# A nanobody against a DUF2625 protein from Myxococcota

A tryptophan on a helix, accompanied by phenylalanines and acidic side chains, marked the binding site on the target, a DUF2625 domain-containing protein from Myxococcota. Every structure and binding effect described here was computed rather than measured.

Target sequence: MPVSREDGQRTLESLQVSTRSPMGALAFHTGGLLVDHGWLRILGGGCDEFPRALDRWNHVGATPRCHHGLLIADDLVGGFFAWFREPRTIHYLAPDTLEWEDLGFGYTDWLRWTFTEAFRTFASDFRWDGWEKEVPRADQALGIYPPLFTEKSHISKRARRAVPIDEVWLLINQFADQLRTE

Starting nanobody: QVQLQESGGGLVQAGSSLRLACAATGSKFSLFEFGWYRQAPGKQRGMVAIIKRRGRTDYADSVKGRFTISRDNAKNTVYLQMNSLKPEDTATYYCHAINLVSPSPNDDDNGYWGQGTQVTVSS

Computed backbone of the complex, before any changes:
């Protein structure tokens, strides 16, 4: 997706990265990537069709949105990918456990992986027949009721509707906090 | 890189039950998809059961309702509970693991096999 030169440059400067890195190049040259029919949204510099920029979504320069590192992508069922500061690998916040799973990738290897059949198989655990027709805008995810972490019923039998991605992030963290204190 | 060791096979009478176990070492178990496959003499290796990372399962039609695959991430072990065994279930049973979190698309040999365990069901 296209990004304005001004938005791409602002994103690089905010993140203090260059176009030599894959993350820097993606943020400078794209508004973001929609992968696997829009299942996965990889953040970039932002644009009309992907109205979140990597730096602004993460609140770079302020209180960070994710305490562990940079949120670099999310999927349509409310899973989140973050590049942790320690260890310096990509982790996945699974919507059915609300726990971060260390995938062991650096950013470049992670990005390559998202274009493979292995990723599609990884993602298929949360899919249902016809999911491609339910893909919302890139700043939304599907709110799933009952939530995936509360019972074992198949996702095809659950209610699903588009919800702003920032609300999904807030709700998931509120539930994760409640589960840790129980 | 994962190493797989099957156990629990043996000789049993028709109608009996067995539980196979597959112990996995050397890698992050929770990131793998696992399966049980079997091969009878003179036949190709065929899928018996698959268990995905999040616990979804799939079974060959010939074993549905009789066999149950499960995984225990704390023990790094995959199980196959086999009930109502028939002579047709006689085969070598193999554990299979697929690393779904491989960093390179060109390193696509992400499948690992155990040595197999023999199950023989007498009439």
């Amino acid at each position: 997706m296209p990004v304005s030169r001004e938005d791409g440059q602002r994103t690089l400067e905010s993140l203090q990265v260059s176009t030599r890195s894959p993350m820097g190049a993606l943020a400078f040259h794209t508004g973001g990537l929609l992968v696997d029919h829009g299942w996965l949204r990889i953040l970039g510099g932002g644009c009309d069709e992907f109205p979140r920029a990597l730096d602004r979504w993460n609140h770079v320069g302020a209180t960070p949105r994710c305490h562990h590192g940079l949120l670099i992508a999310d999927d349509l069922v409310g899973g989140f990918f973050a590049w942790f500061r320690e260890p310096r690998t990509i982790h996945y916040l699974a919507p059915d456990t609300l726990e971060w799973e260390d995938l062991g990738f650096g950013y470049t290897d992670w990005l390559r992986w998202t274009f493979t059949e292995a990723f599609r198989t990884f993602a298929s655990d949360f899919r249902w027949d016809g999911w491609e027709k339910e893909v919302p805008r890139a700043d939304q995810a599907l709110g799933i009721y009952p939530p995936l972490f509360t019972e074992k019923s198949h996702i095809s039998k659950r209610a699903r509707r588009a919800v702003p991605i920032d609300e999904v992030w807030l709700l998931i963290n509120q539930f994760a906090d409640q589960l840790r204190t129980e | 890189q994962v190493q797989l060791q099957e156990s629990g096979g043996g000789l049993v009478q028709a109608g009996s039950s067995l539980r196979l176990a597959c112990a996995a070492t050397g890698s992050k178990f929770s990131l793998f998809e696992f399966g049980w496959y079997r091969q009878a003499p003179g036949k190709q290796r065929g899928m018996v059961a698959i268990i995905k990372r999040r616990g979804r399962t799939d079974y060959a039609d010939s074993v549905k309702g009789r066999f149950t695959i499960s995984r225990d991430n704390a023990k790094n072990t995959v199980y196959l509970q086999m009930n109502s065994l028939k002579p047709e279930d006689t085969a070598t049973y193999y554990c299979h693991a697929i690393n779904l979190v491989s960093p390179s698309p060109n390193d696509d040999d992400n499948g690992y096999w155990g040595q197999g365990t023999q199950v023989t069901v007498s009439s």

Numbering runs sequentially along each chain, without an antibody scheme. All replacements were in the binder, each made on the current lead.

## Design 1: Arg53His

Should Arg53His be adopted, the prediction ran, the target would be held more tightly. This CDR2 position traded its salt bridge with target Glu101 for a hydrogen bond and stayed against target Phe122. A compact ring may have suited that aromatic neighbor better. His53 was carried forward.

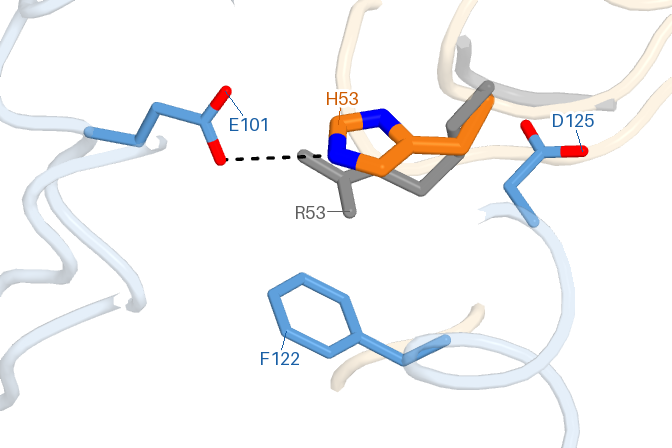
Arg53His near target Glu101, Phe122 and Asp125, with the old side chain gray, the new one orange and target residues blue. Each close-up shows one of several predicted models, with close polar atoms joined by dashes; only those that persist from model to model count as bonds in the text.

## Design 2: Leu31Glu

In the computational screen, Leu31Glu was predicted to weaken binding greatly. In CDR1, the leucine had rested on target Leu103; with glutamate, no reliable complex emerged. An acid was probably unwelcome beside that hydrophobic residue and target Glu101 and Asp102. The lead stood.

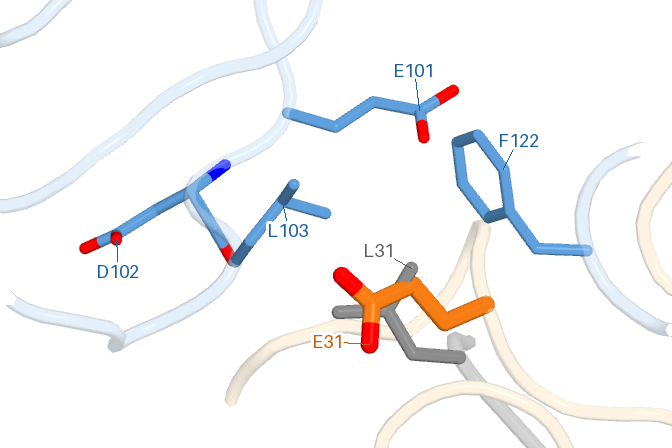
Leu31Glu with target Glu101, Asp102, Leu103 and Phe122.

## Design 3: Leu31Gln and His53Val

Once Leu31Gln and His53Val were made, the modelled interaction was severely undermined. Gln31 exchanged contact with target Leu103 for a hydrogen bond to the target's Asp102 backbone. Val53 lost target Glu101 and Phe122, bonding through its backbone to Asp125. Either loss could have mattered, and neither replacement was kept.

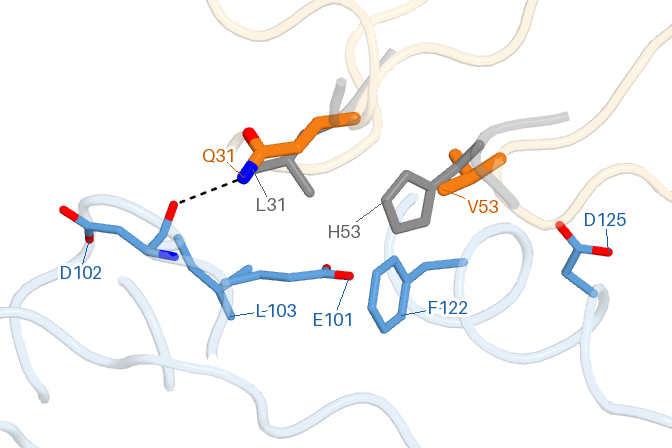
Leu31Gln and His53Val with target Glu101, Asp102, Leu103, Phe122 and Asp125.

## Design 4: Leu31Phe and Asp107Leu

With Leu31Phe and Asp107Leu, binding was expected to increase relative to the current lead. Phe31 reached beyond target Leu103 to Glu101, Asp102 and Phe122. In CDR3, Leu107 met target Ala118, whereas the aspartate had lain against the like-charged Glu117. Broader nonpolar contact or reduced repulsion may have outweighed the loss of binder Lys28's bonds to target Asp102. Both replacements entered the lead.

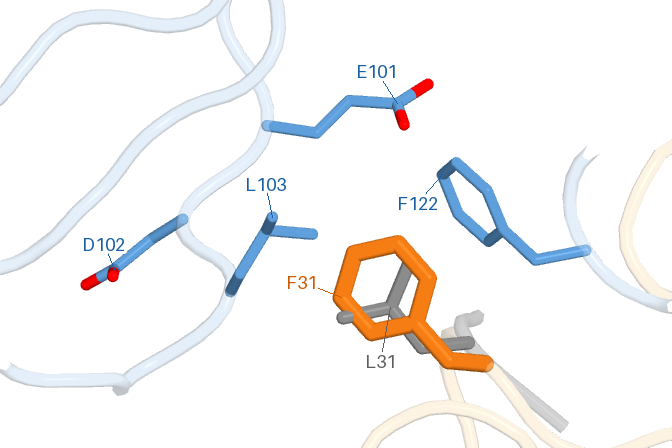
Leu31Phe with target Glu101, Asp102, Leu103 and Phe122.

## Design 5: Lys52Asn and Leu100Phe

Lys52Asn with Leu100Phe was annotated as probably a worse binder. Asn52, in CDR2, hydrogen-bonded to target Asp125, which the lysine had leaned against. Phe100, in CDR3, retained target Trp113 and Thr121 and added Ala118, while binder Leu107 lost Ala118. Crowding or the removed positive charge were possible causes, and the pair was dropped.

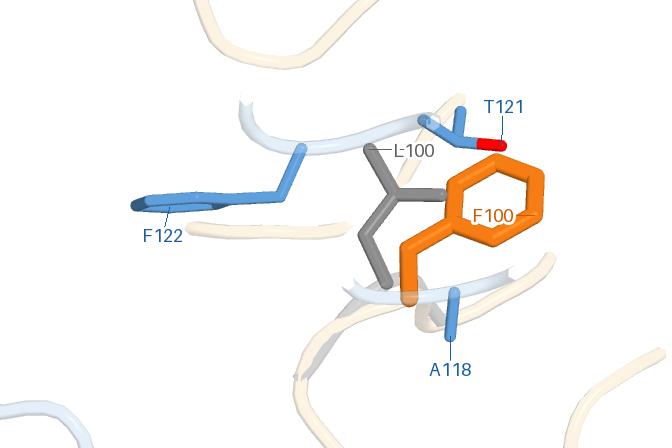
Leu100Phe with target Ala118, Thr121 and Phe122.

## Design 6: Ser30Lys and Pro103Val

Applied to the current lead, Ser30Lys and Pro103Val favored predicted binding. The CDR1 serine had lacked a steady partner, but Lys30 lay against target Glu101, a plausible charge match. In CDR3, Val103 kept the proline's contact with target Phe105 and added Asp109. Binder Lys28 also gained a hydrogen bond to the target's Leu103 backbone. Both replacements were kept, their contributions unresolved.

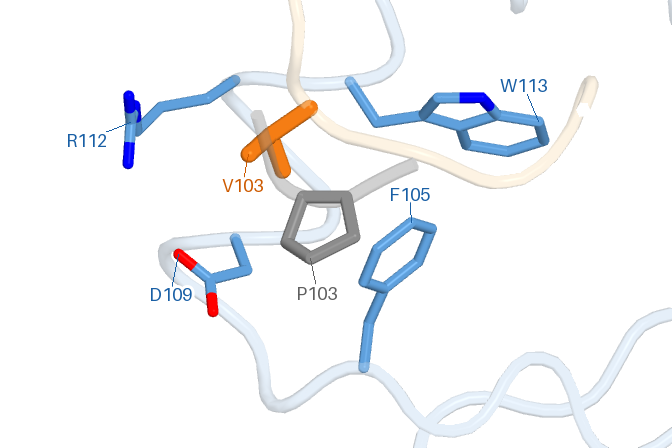
Pro103Val with target Phe105, Asp109, Arg112 and Trp113, the old binder laid onto the new pose.

## Design 7: Phe32Tyr and Val101Leu

Were Phe32Tyr and Val101Leu adopted, the target was expected to be held about equally tightly. Neither ring at CDR1 position 32 engaged the target steadily. In CDR3, Leu101 kept target Leu103 and Phe105 but exchanged Phe122 for Trp113, apparently an even trade. The lead was unchanged.

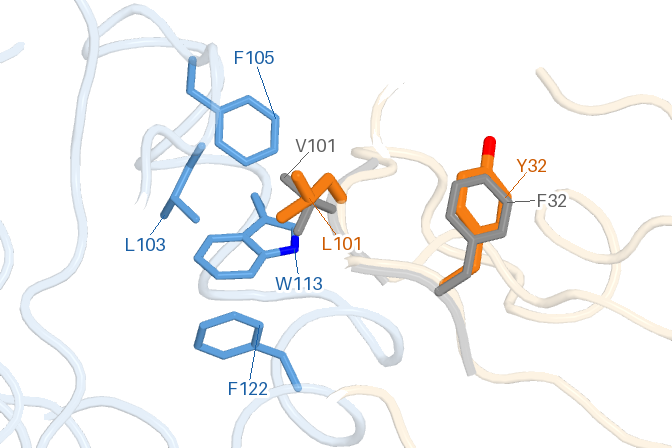
Val101Leu and Phe32Tyr with target Leu103, Phe105, Trp113 and Phe122.

## Design 8: Val101Phe and Leu107Tyr

The screen predicted that Val101Phe with Leu107Tyr would weaken binding sharply. Phe101 added target Trp113 to the valine's partners, while Tyr107 kept target Glu117 but lost Ala118. Binder Lys28, Lys30 and Phe31 each shed a contact, suggesting that extra bulk in CDR3 had shifted CDR1. Both were discarded.

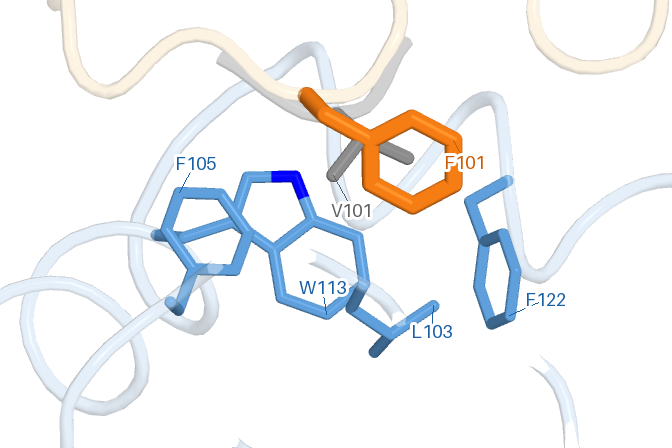
Val101Phe with target Leu103, Phe105, Trp113 and Phe122.

## Design 9: Arg56Ser and Asp108Ala

After Arg56Ser and Asp108Ala, the computed interaction remained about as in the current lead. In CDR2, Ser56 hydrogen-bonded to target Asp125 in place of the arginine's bond and contact with His154, perhaps compensating. CDR3 position 108 had no steady partner either way. The lead stayed.

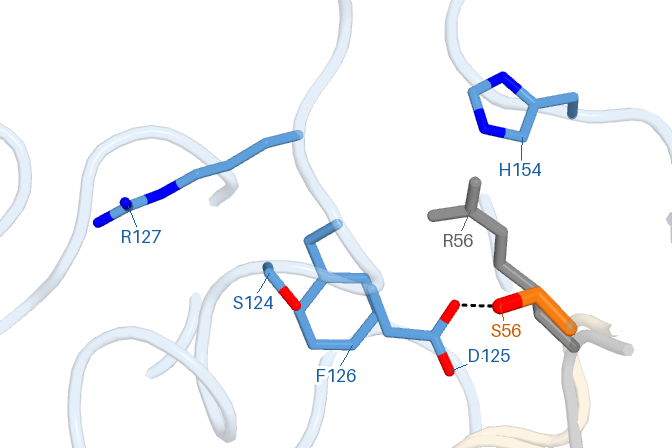
Arg56Ser with target Ser124, Asp125, Phe126, Arg127 and His154.

## Design 10: Val101Leu

For Val101Leu alone, binding was expected to stay roughly level with the current lead. The leucine again swapped target Phe122 for Trp113 while retaining Leu103 and Phe105. This hydrophobic patch seemed to accept either aliphatic residue, and Phe32Tyr had apparently mattered little in design 7. Valine remained.

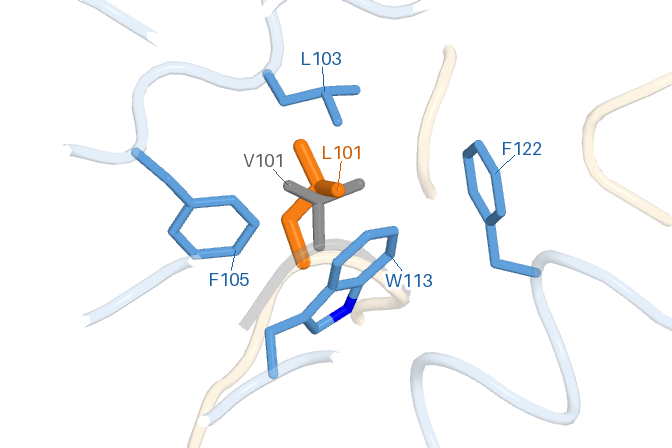
Val101Leu with target Leu103, Phe105, Trp113 and Phe122.

## Design 11: Phe31Tyr and Gly55Val

Phe31Tyr with Gly55Val was marked as a predicted loss of affinity. Tyr31 gained a hydrogen bond to target Glu101 but lost Asp102, and binder Val101 slipped off target Phe122. In CDR2, Gly55 had grazed target Asp125, whereas valine found no steady partner. The hydroxyl may have disturbed packing, or valine strained the loop. Neither was retained.

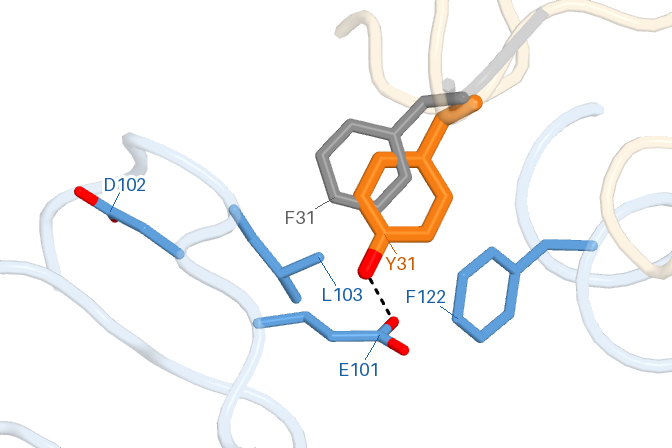
Phe31Tyr with target Glu101, Asp102, Leu103 and Phe122.

## Design 12: Lys52Tyr and Val101Tyr

Introduced into the current lead, Lys52Tyr and Val101Tyr strongly disfavored modelled binding. Tyr52 only brushed target Thr121 and Asp125, loosening the lysine's contact with the latter. Tyr101 added target Trp113, but binder Lys30 lost target Glu101, and binder Phe31 lost target Asp102 and Leu103. The echo of design 8 suggested crowding at position 101, though neither design isolated it. The pair was rejected.

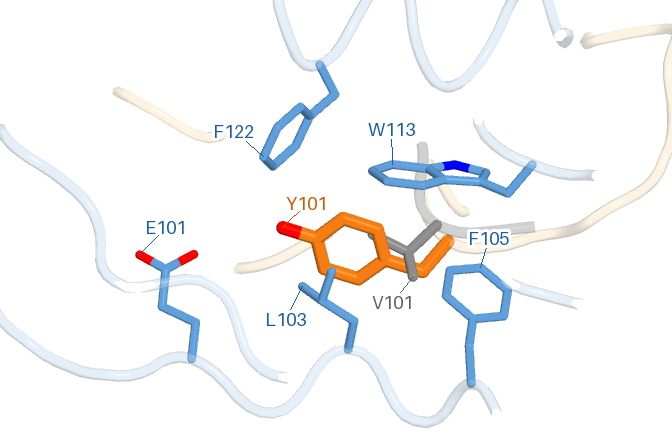
Val101Tyr with target Glu101, Leu103, Phe105, Trp113 and Phe122.

## Design 13: Arg54Lys

Should Arg54Lys be taken up, the model indicated, the target would be held more weakly. Like the CDR2 arginine, lysine formed salt bridges with target Asp96 and Glu101, lay against Asp96, Asp125 and Phe126, and bonded through its backbone to Asp125. The contacts did not explain the decline; arginine's broad, flat guanidinium may simply have fitted better. Arg54 stayed.

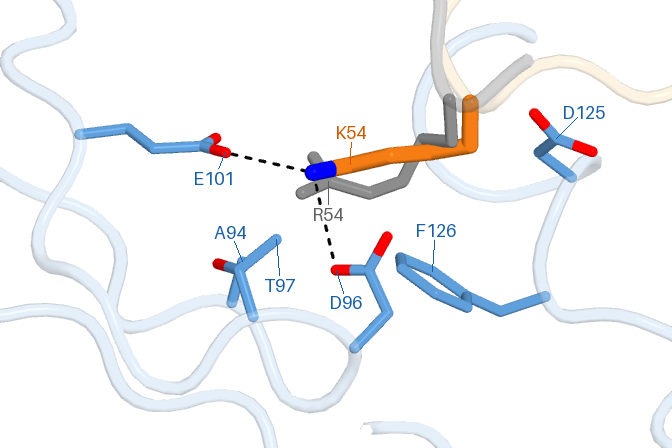
Arg54Lys with target Ala94, Asp96, Thr97, Glu101, Asp125 and Phe126.

## Design 14: Arg54His

In the screen, Arg54His was predicted to weaken binding. Histidine hydrogen-bonded to target Asp96 and still touched Phe126, but both salt bridges disappeared, and binder Phe31 lost target Phe122. A shorter, largely neutral ring probably could not serve both acids. The lead stood.

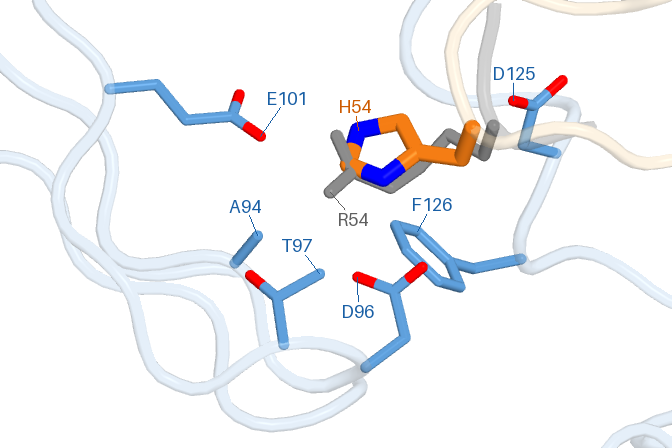
Arg54His with target Ala94, Asp96, Thr97, Glu101, Asp125 and Phe126.

## Design 15: Leu100Asn

Once Leu100Asn was made, the predicted interaction was weakened. Asparagine preserved the backbone hydrogen bond to target Trp113 and the contacts with Thr121 and Phe122, but an amide probably suited that largely nonpolar surface less well. Binder Lys30 and Leu107 also lost target Glu101 and Glu117, respectively. Leucine was retained.

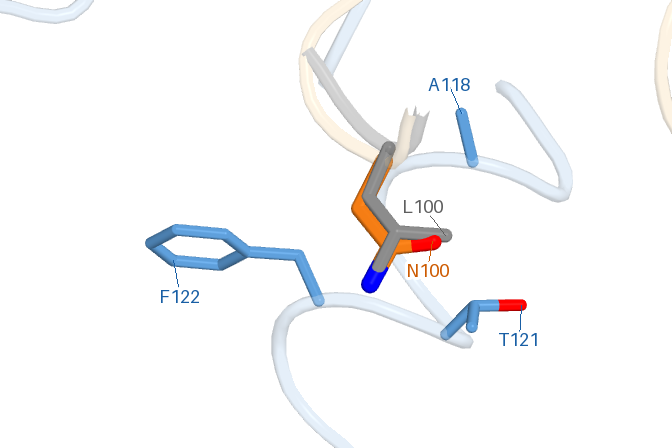
Leu100Asn with target Ala118, Thr121 and Phe122.

## Design 16: Phe31Ser and Arg54Asp

With Phe31Ser and Arg54Asp, binding was expected to fall far below that of the current lead. No dependable pose was found. Serine removed the ring that had covered target Leu103 and Phe122, and aspartate put a negative charge where arginine had paired with target Asp96 and Glu101. Either might have sufficed, and neither was kept.

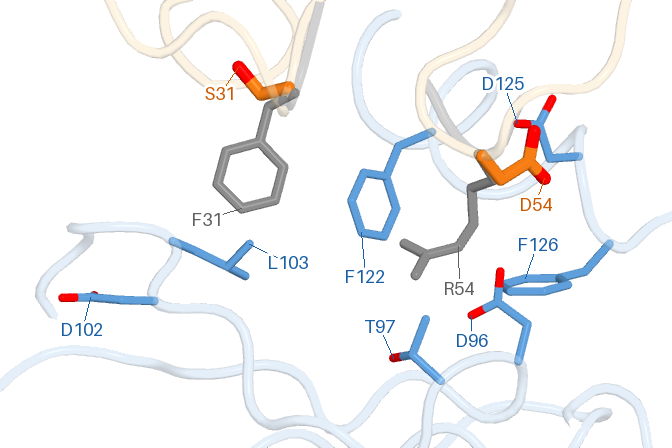
Arg54Asp and Phe31Ser laid onto the earlier design's pose, with target Asp96, Thr97, Asp102, Leu103, Phe122, Asp125 and Phe126.

## Design 17: Val101Ala and Asn110Tyr

Val101Ala with Asn110Tyr was noted as probably a worse binder in the model. Valine had sat firmly against target Leu103, Phe105 and Phe122; alanine merely skimmed Leu103, Phe105 and Trp113, likely underfilling the patch. CDR3 position 110 hardly reached target Ala118 before or after. Both were set aside.

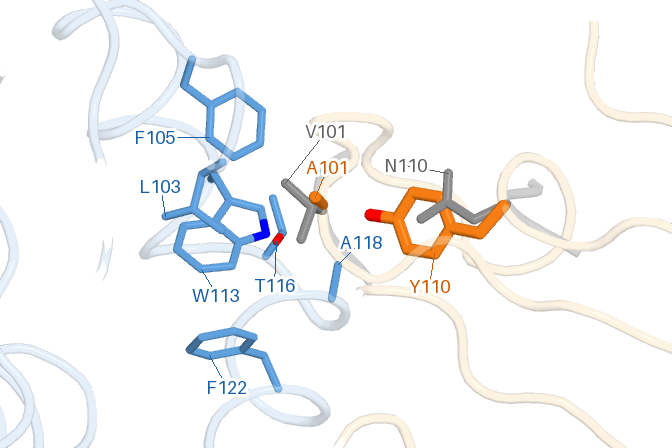
Val101Ala and Asn110Tyr with target Leu103, Phe105, Trp113, Thr116, Ala118 and Phe122.

## The overall best design

Design 6 was the best, carrying Ser30Lys, Leu31Phe, Arg53His, Pro103Val and Asp107Leu. Its interface was confidently modelled, and its predicted binding was far better than that of the starting nanobody.

Final nanobody: QVQLQESGGGLVQAGSSLRLACAATGSKFKFFEFGWYRQAPGKQRGMVAIIKHRGRTDYADSVKGRFTISRDNAKNTVYLQMNSLKPEDTATYYCHAINLVSVSPNLDDNGYWGQGTQVTVSS

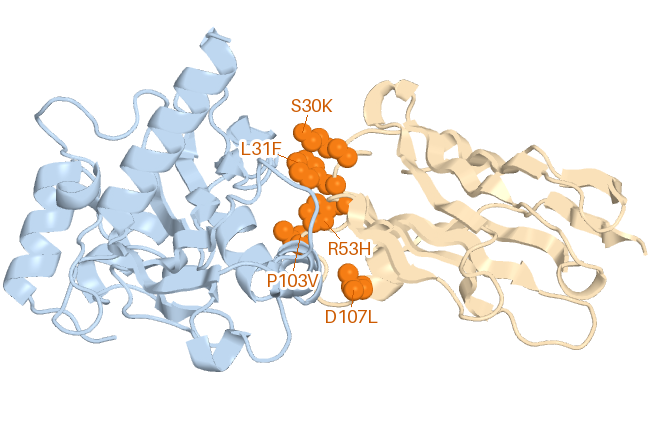
The whole final complex, with the target pale blue, the binder pale orange and side chains differing from the start as orange spheres.

## What this target wanted from a binder

The predictions favored hydrophobic side chains of the proper size over target Leu103, Phe105, Thr121 and Phe122: phenylalanine at binder position 31, leucine at 100, and valine or leucine at 101. At target Asp96 and Glu101, they favored the binder's Arg54 over both lysine and histidine. Beside it, His53 was preferred to arginine and lay against target Phe122, although its hydrogen bond to Glu101 was absent from the final model.

Binder Lys30, Val103 and Leu107 belonged to favored pairs without earning individual credit, and both designs replacing Lys52, beside target Asp125, fared worse. Binder positions 32, 56 and 108 appeared tolerant of the changes tried.

The predictions argued against glutamate at binder position 31 and asparagine at 100. On evidence from paired replacements, they also disfavored other polar residues at 31, an acid at 54, and aromatic rings or alanine at 101.